# Reading a nanobody interface, edit by edit

The starting design is a 112-residue nanobody that rests against helices and loops of its target, a bacterial response regulator transcription factor.

Target sequence: MTRLLLLDDERVNGELLKLSLEMDGYTVTLCPGLSHARAAITADVSAFIIDHYLGQGETGLELLQEIRQGQTAAAPDSFVIVTSGDDRREEEALASGANMFLLKPFSPLKLSESIHQHLASSS

Starting nanobody: EVQLVESGGGLVQAGGSLRLSCVASGITVSTSQLAWYRQPPGNERDWVATIFGTFINYADSVKGRFTVSRDNAKNTLYLQMNSLEPEDTATYYCWDLGTKIWGQGTLVTVSS

Co-folded model of the target and the binder:
Amino acid sequence: MTRLLLLDDERVNGELLKLSLEMDGYTVTLCPGLSHARAAITADVSAFIIDHYLGQGETGLELLQEIRQGQTAAAPDSFVIVTSGDDRREEEALASGANMFLLKPFSPLKLSESIHQHLASSS
Amino acid sequence: EVQLVESGGGLVQAGGSLRLSCVASGITVSTSQLAWYRQPPGNERDWVATIFGTFINYADSVKGRFTVSRDNAKNTLYLQMNSLEPEDTATYYCWDLGTKIWGQGTLVTVSS
């Protein structure tokens, strides 16, 4: 069973993406904000999909940095995809240690393929 | 106290190669998230590369030409720069993400 954590403050978008990934065989924990995500991280999360902008001045890069610095239950080198509607955020995300950046709108199929390719190469 | 000391900069001809070093103290290079940045004359600092765990991210402008590596015994991060272009002229900085400490920089000048 492959577990994913999805951090997305847009409820409808997050639920649609969760459903799409679950149809592809993943188990998805959807988190609407940083506090929920911090509480939901476990060592068995195989990949993180993190929205850059979370509202109220918060960014998903905070969670990414916490993961990379060993401040969560996740392995510091966990696979993290950062998503944003603003392509100017790509360099910041990659500089902060994201494995991948996806510009919105993106295909759920492309997201699923990216996760699959990573997991197949890391087994 | 965390310190990062860059070295290896100098003058090099276009198409040439140069290796920069960042010697760390107060942190352990093998377990730290570290980055190279560069500041071209009169411009802002630009991200070059970040190493984290077993992964290395590169800026598009340097992919295929620059390589990051570590020497854990010397607690040193390296930047191998190949196929240098005049646009690579900059002061190069090492940066530790966890402590947010910068090195003092080393100047690379690429002549045409």
């Amino acid at each position: 069973m492959t577990r994913l954590l999805l951090l997305d403050d847009e409820r409808v978008n997050g639920e649609l993406l969760k459903l799409s990934l679950e149809m592809d065989g993943y188990t998805v924990t959807l988190c609407p904000g940083l506090s929920h995500a911090r509480a939901a991280i476990t060592a068995d999360v195989s990949a993180f999909i993190i929205d850059h902008y979370l509202g109220q001045g918060e960014t998903g890069l905070e969670l990414l940095q916490e993961i990379r610095q060993g401040q969560t239950a996740a392995a510091p080198d966990s696979f993290v995809i950062v998503t944003s509607g603003d392509d100017r955020r790509e360099e910041e995300a990659l500089a902060s240690g994201a494995n991948m950046f996806l510009l919105k709108p993106f295909s759920p199929l492309k997201l699923s393929e990216s996760i699959h390719q990573h997991l197949a190469s890391s087994s | 106290e965390v310190q990062l000391v860059e070295s290896g900069g100098g003058l090099v001809q276009a198409g040439g190669s140069l290796r920069l070093s960042c010697v760390a103290s107060g942190i352990t290079v093998s377990t730290s998230q570290l980055a190279w940045y560069r500041q071209p004359p009169g411009n802002e600092r630009d991200w070059v590369a970040t190493i984290f765990g077993t992964f290395i991210n590169y800026a598009d402008s340097v992919k295929g030409r620059f390589t990051v590596s570590r020497d854990n015994a010397k607690n040193t991060l390296y930047l191998q720069m190949n196929s240098l272009e005049p646009e690579d002229t900059a002061t190069y900085y090492c940066w530790d993400l966890g402590t947010k400490i910068w090195g003092q920089g080393t100047l690379v000048t690429v002549s045409s």

Every structure and outcome here expresses how a prediction model sees the interface, and none comes from an experiment. Residues are numbered sequentially along each chain, not by an antibody scheme.

The binder's framework residue W47 lies against target helix residues E91, L94 and A95. In CDR1, Q33 touches target R68 and hydrogen-bonds to the backbone of target S96. In CDR2, F52 rests against target R68 and G97, while T50 hydrogen-bonds to the target backbone at A95, and N57 does so at L94 and A98.

Each variant is compared with the baseline, the best design so far. Edits always name binder residues.

## The edges of CDR3 and CDR2

What happens when L97H puts a histidine in CDR3? The variant is predicted to bind far worse. Leucine only grazes target Q69 and S96, yet with histidine the model cannot place the binder reliably. Such light contacts do not explain so large a loss.

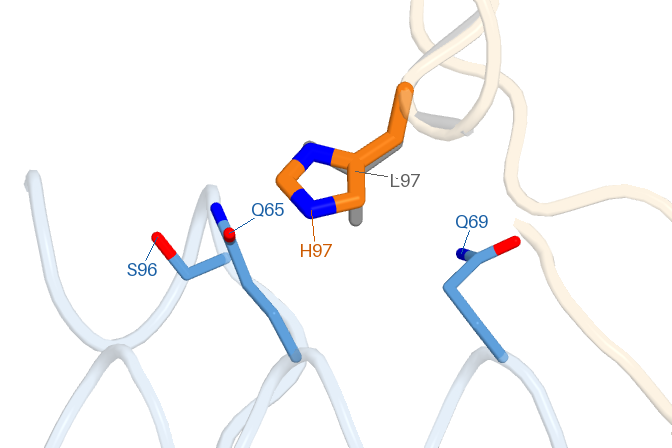
L97H is laid onto the baseline pose near target Q65, Q69 and S96, with the old side chain gray, the new one orange and target residues blue. These views use one predicted model apiece and draw its polar contacts as dashes; the text goes by what most predictions agree on, which may be fewer bonds.

How does F55K, a positive charge in CDR2, fare? It brings a large predicted loss. Phenylalanine brushes target N99 and H118, whereas the lysine variant has no dependable pose. The ring may matter more than its contacts suggest, or the charge may be unwelcome.

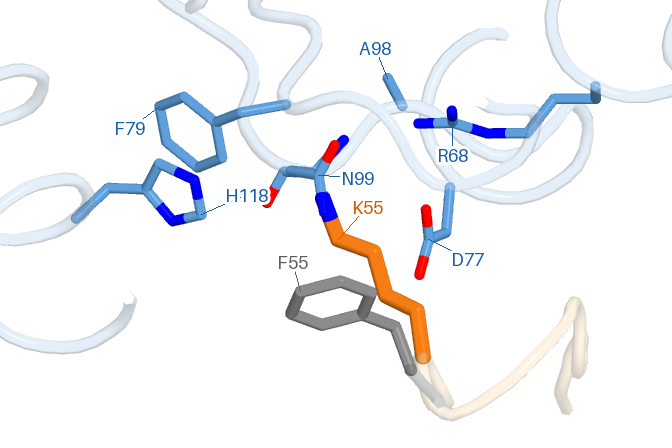
F55K is laid onto the baseline pose near target R68, D77, N99 and H118.

## Position 52 in CDR2

Does F52E, which brings a negative charge, suit this site? No, it is predicted to bind far worse. Glutamate could in principle pair with target R68, but it removes the ring lying against R68 and G97, and no convincing arrangement emerges.

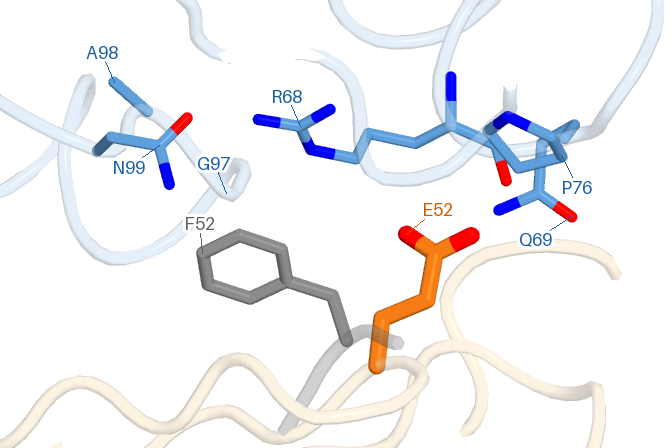
F52E is laid onto the baseline pose near target R68, P76 and G97.

What about F52Y, which keeps the ring and adds a hydroxyl? This too is a large predicted loss. The fit against target R68 and G97 gives way to an uncertain pose, so the contacts cannot show what the hydroxyl disturbs.

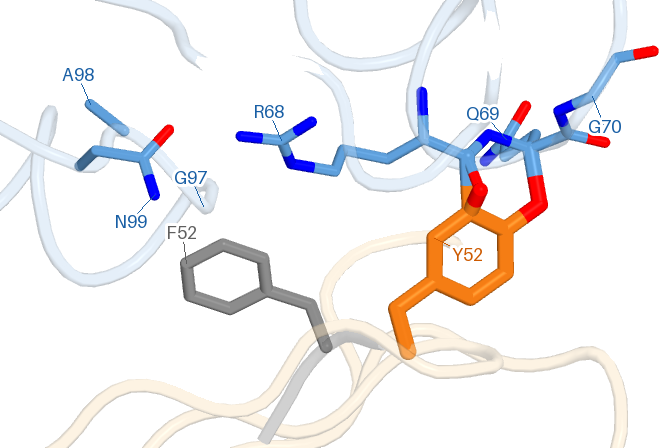
F52Y is shown with target R68, Q69, G70 and G97.

Can the small serine of F52S serve here? The variant is predicted to bind worse, and its placement is unreliable. Serine probably cannot cover the surface that phenylalanine meets at target R68 and G97.

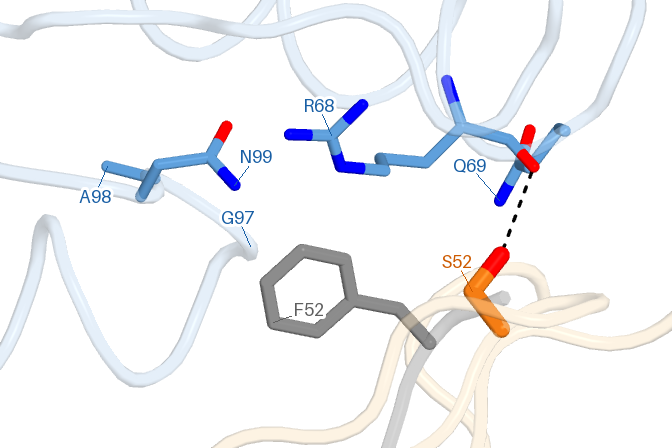
F52S is shown beside target R68, G97 and A98.

Is a nonpolar side chain enough, as in F52L? The result is a predicted loss, again without a trustworthy pose. Leucine is greasy but branched, which suggests that a flat face matters against target R68 and G97.

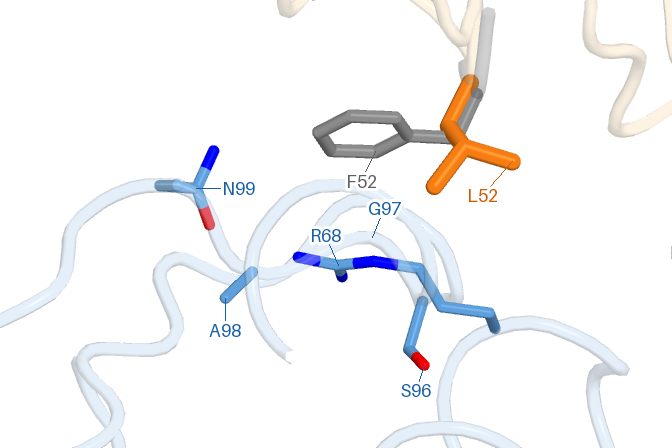
F52L is shown with target R68, S96 and G97.

Where does F52Q, with its neutral amide, lead? Predicted binding is far worse. No settled contacts replace those with target R68 and G97, perhaps because a flexible polar chain imitates a rigid ring poorly. The starting design is still the baseline.

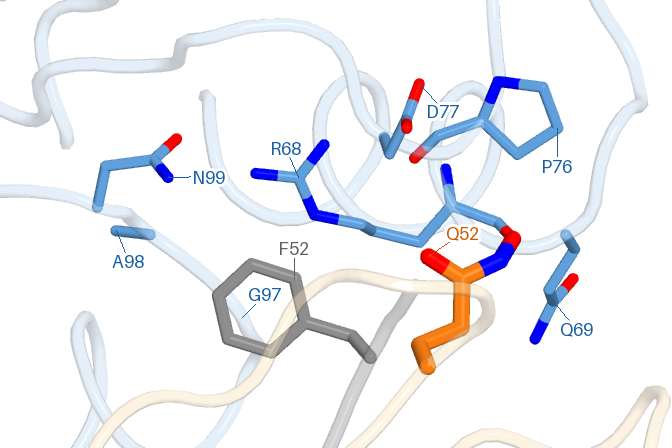
F52Q is shown among target R68, P76, D77 and G97.

## Positions 97 and 52

What does L97N, a small amide in CDR3, do? It is predicted to bind better and becomes the baseline. Where leucine skimmed target Q69 and S96, asparagine hydrogen-bonds to target Q65 and makes a backbone hydrogen bond with Q69.

CDR2 contacts shift too. Binder F52 leaves target G97 for P76 and D77, and binder F55 takes up the G97 contact. The gain could come from the new bonds, this rearrangement or both.

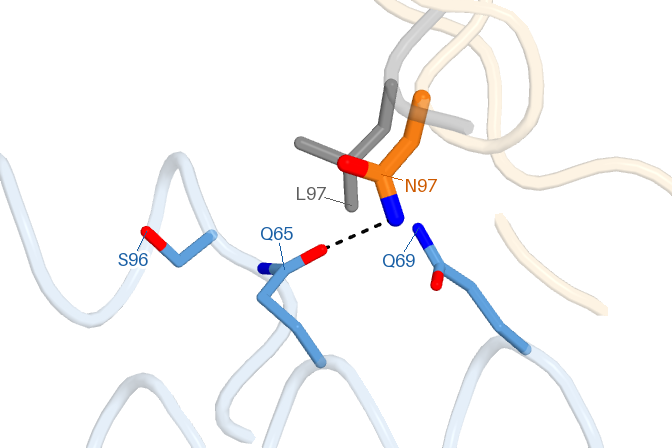
L97N is shown with target Q65, Q69 and S96.

On this baseline, how does the lysine of F52K fare? The predicted loss is large. Phenylalanine now lies against target R68, P76 and D77, while the lysine variant cannot be placed with confidence. Any attraction to target D77 apparently fails to make up for the ring.

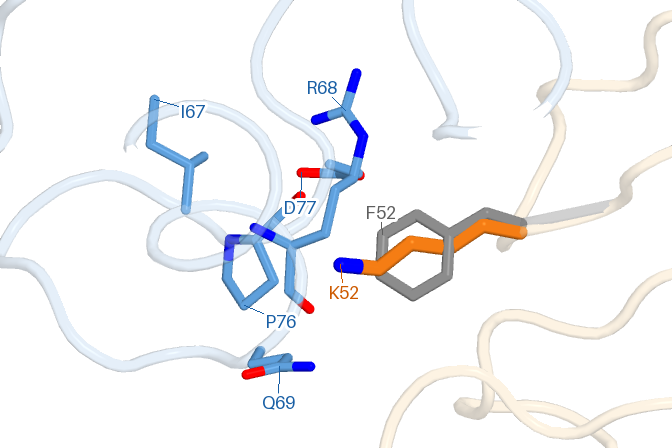
F52K is laid onto the baseline pose near target R68, P76 and D77.

## CDR3 beside the target helix

What follows when N97T swaps the amide for threonine? A predicted gain follows, and T97 enters the baseline. The hydrogen bonds to target Q65 and Q69 disappear, leaving a faint touch on Q69, while binder T50 now nestles against target A95.

Those bonds are therefore dispensable in the model. Since asparagine and threonine both outdo leucine and histidine, a compact polar residue here may help the rest of the interface settle.

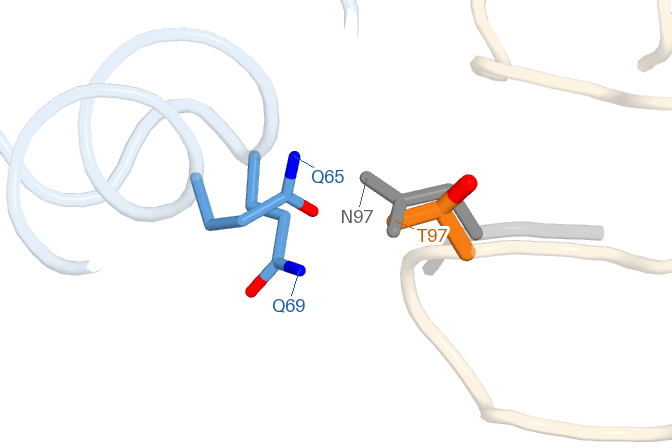
N97T is shown beside target Q65 and Q69.

Next door, what comes of G98F, a bulky ring in place of glycine? The variant is predicted to bind better, and the edit is carried forward. Glycine hardly reaches target Q69, whereas phenylalanine lies against both R68 and Q69. Their long side chains offer carbon-rich stretches that a ring can plausibly cover, despite their polar tips.

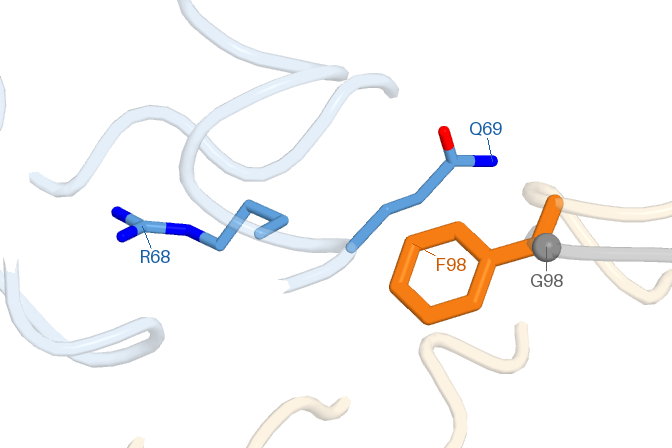
G98F is shown with target R68 and Q69.

## CDR2 along the target helix and loops

Does trimming a side chain with N57A help or hurt? It gives a predicted loss. Alanine keeps the contact with target L94 but loses asparagine's hydrogen bonds to the L94 and A98 backbone. Binder F55 also parts from target R68 and G97, suggesting that N57 helps hold CDR2 in place.

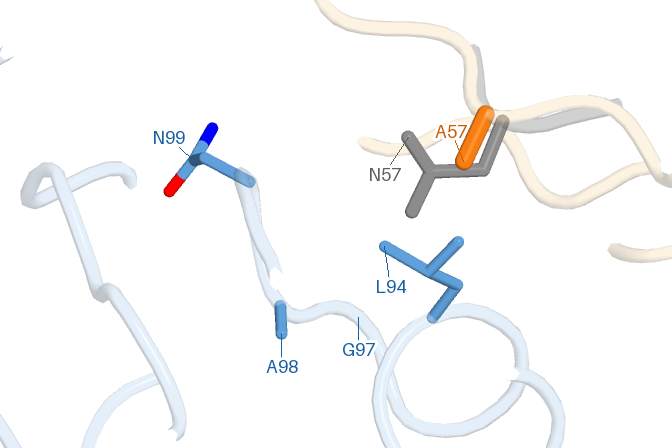
N57A is shown with target L94, G97, A98 and N99.

How does F52E fare now that CDR3 has changed? It is again predicted to bind far worse. The ring's contacts with target R68, P76 and D77 give way to no reliable pose, so glutamate looks unsuitable in either setting.

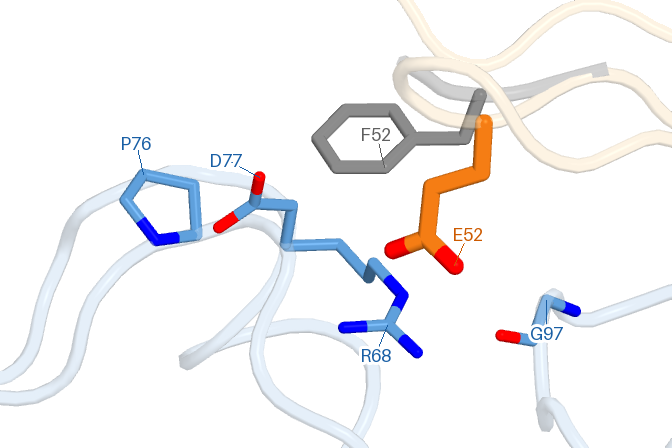
F52E is laid onto the baseline pose near target R68, P76, D77 and G97.

## The aromatic side chains of CDR2 and CDR3

What does the larger ring of F52W bring? It brings a large predicted loss. Tryptophan keeps target R68 but trades P76 and D77 for G97 and A98, while binder F55 loses target R68 and G97. The bigger ring seems to intrude on its neighbour's place.

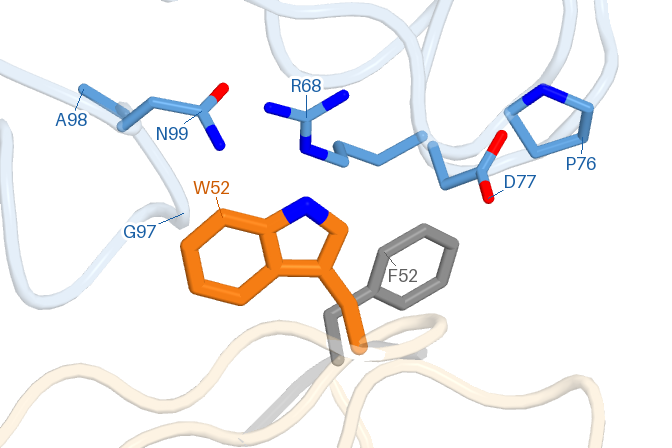
F52W is shown among target R68, P76, D77, G97 and A98.

Does CDR3 welcome the added hydroxyl of F98Y? This variant is predicted to bind worse. Tyrosine retains the contact with target Q69 but loses R68, possibly because accommodating the hydroxyl turns the ring away.

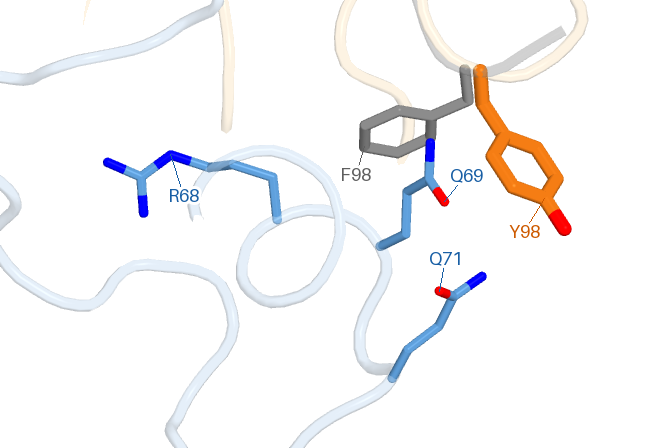
F98Y is shown with target R68, Q69 and Q71.

And how does F52Y behave on the present baseline? The outcome is a predicted loss, so F52 stays. Tyrosine preserves the contacts with target R68, P76 and D77 and even adds a hydrogen bond to the R68 backbone. These contacts do not explain the loss, though stripping water from the hydroxyl may cost more than the bond repays.

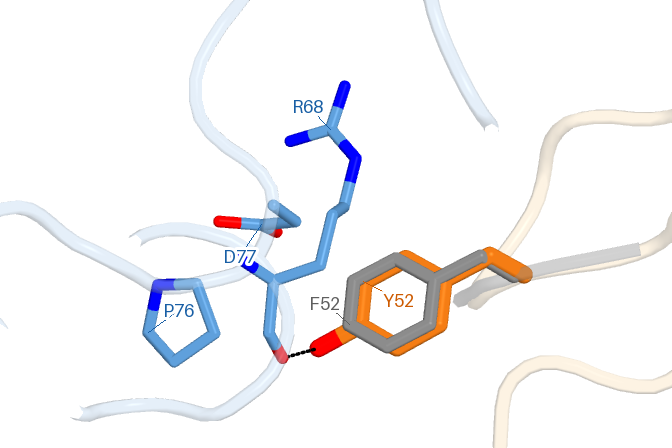
F52Y is shown with target R68, P76 and D77.

## The whole interface

The best design is L97T/G98F relative to the start. It is predicted to bind far better than the starting nanobody, with a confidently modelled interface.

Final nanobody: EVQLVESGGGLVQAGGSLRLSCVASGITVSTSQLAWYRQPPGNERDWVATIFGTFINYADSVKGRFTVSRDNAKNTLYLQMNSLEPEDTATYYCWDTFTKIWGQGTLVTVSS

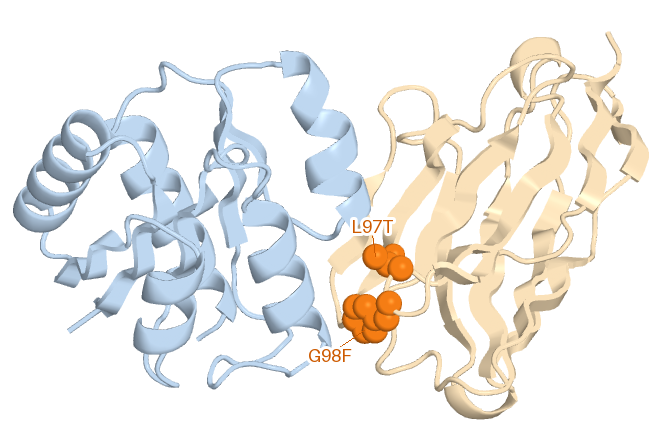
The final complex shows the target in pale blue and the binder in pale orange, with the side chains changed by L97T/G98F as orange spheres.

The predictions favor phenylalanines gathered around target R68. Binder F52 also meets target P76 and D77, F55 meets target G97 and N99, and F98 meets target Q69. Position 97 does best with a small polar residue, threonine ahead of asparagine.

They also favor keeping binder N57 for its hydrogen bonds to the target backbone. Binder Q33 and T50 make similar bonds, and W47 covers target E91, L94 and A95, although no variant tests these three binder positions.

The edits to avoid, by these predictions, are histidine at 97, lysine at 55, alanine at 57, tyrosine at 98 and every replacement tried at 52, including other aromatics. Around target R68, a well-fitting ring appears to be worth more than an added charge or hydrogen bond.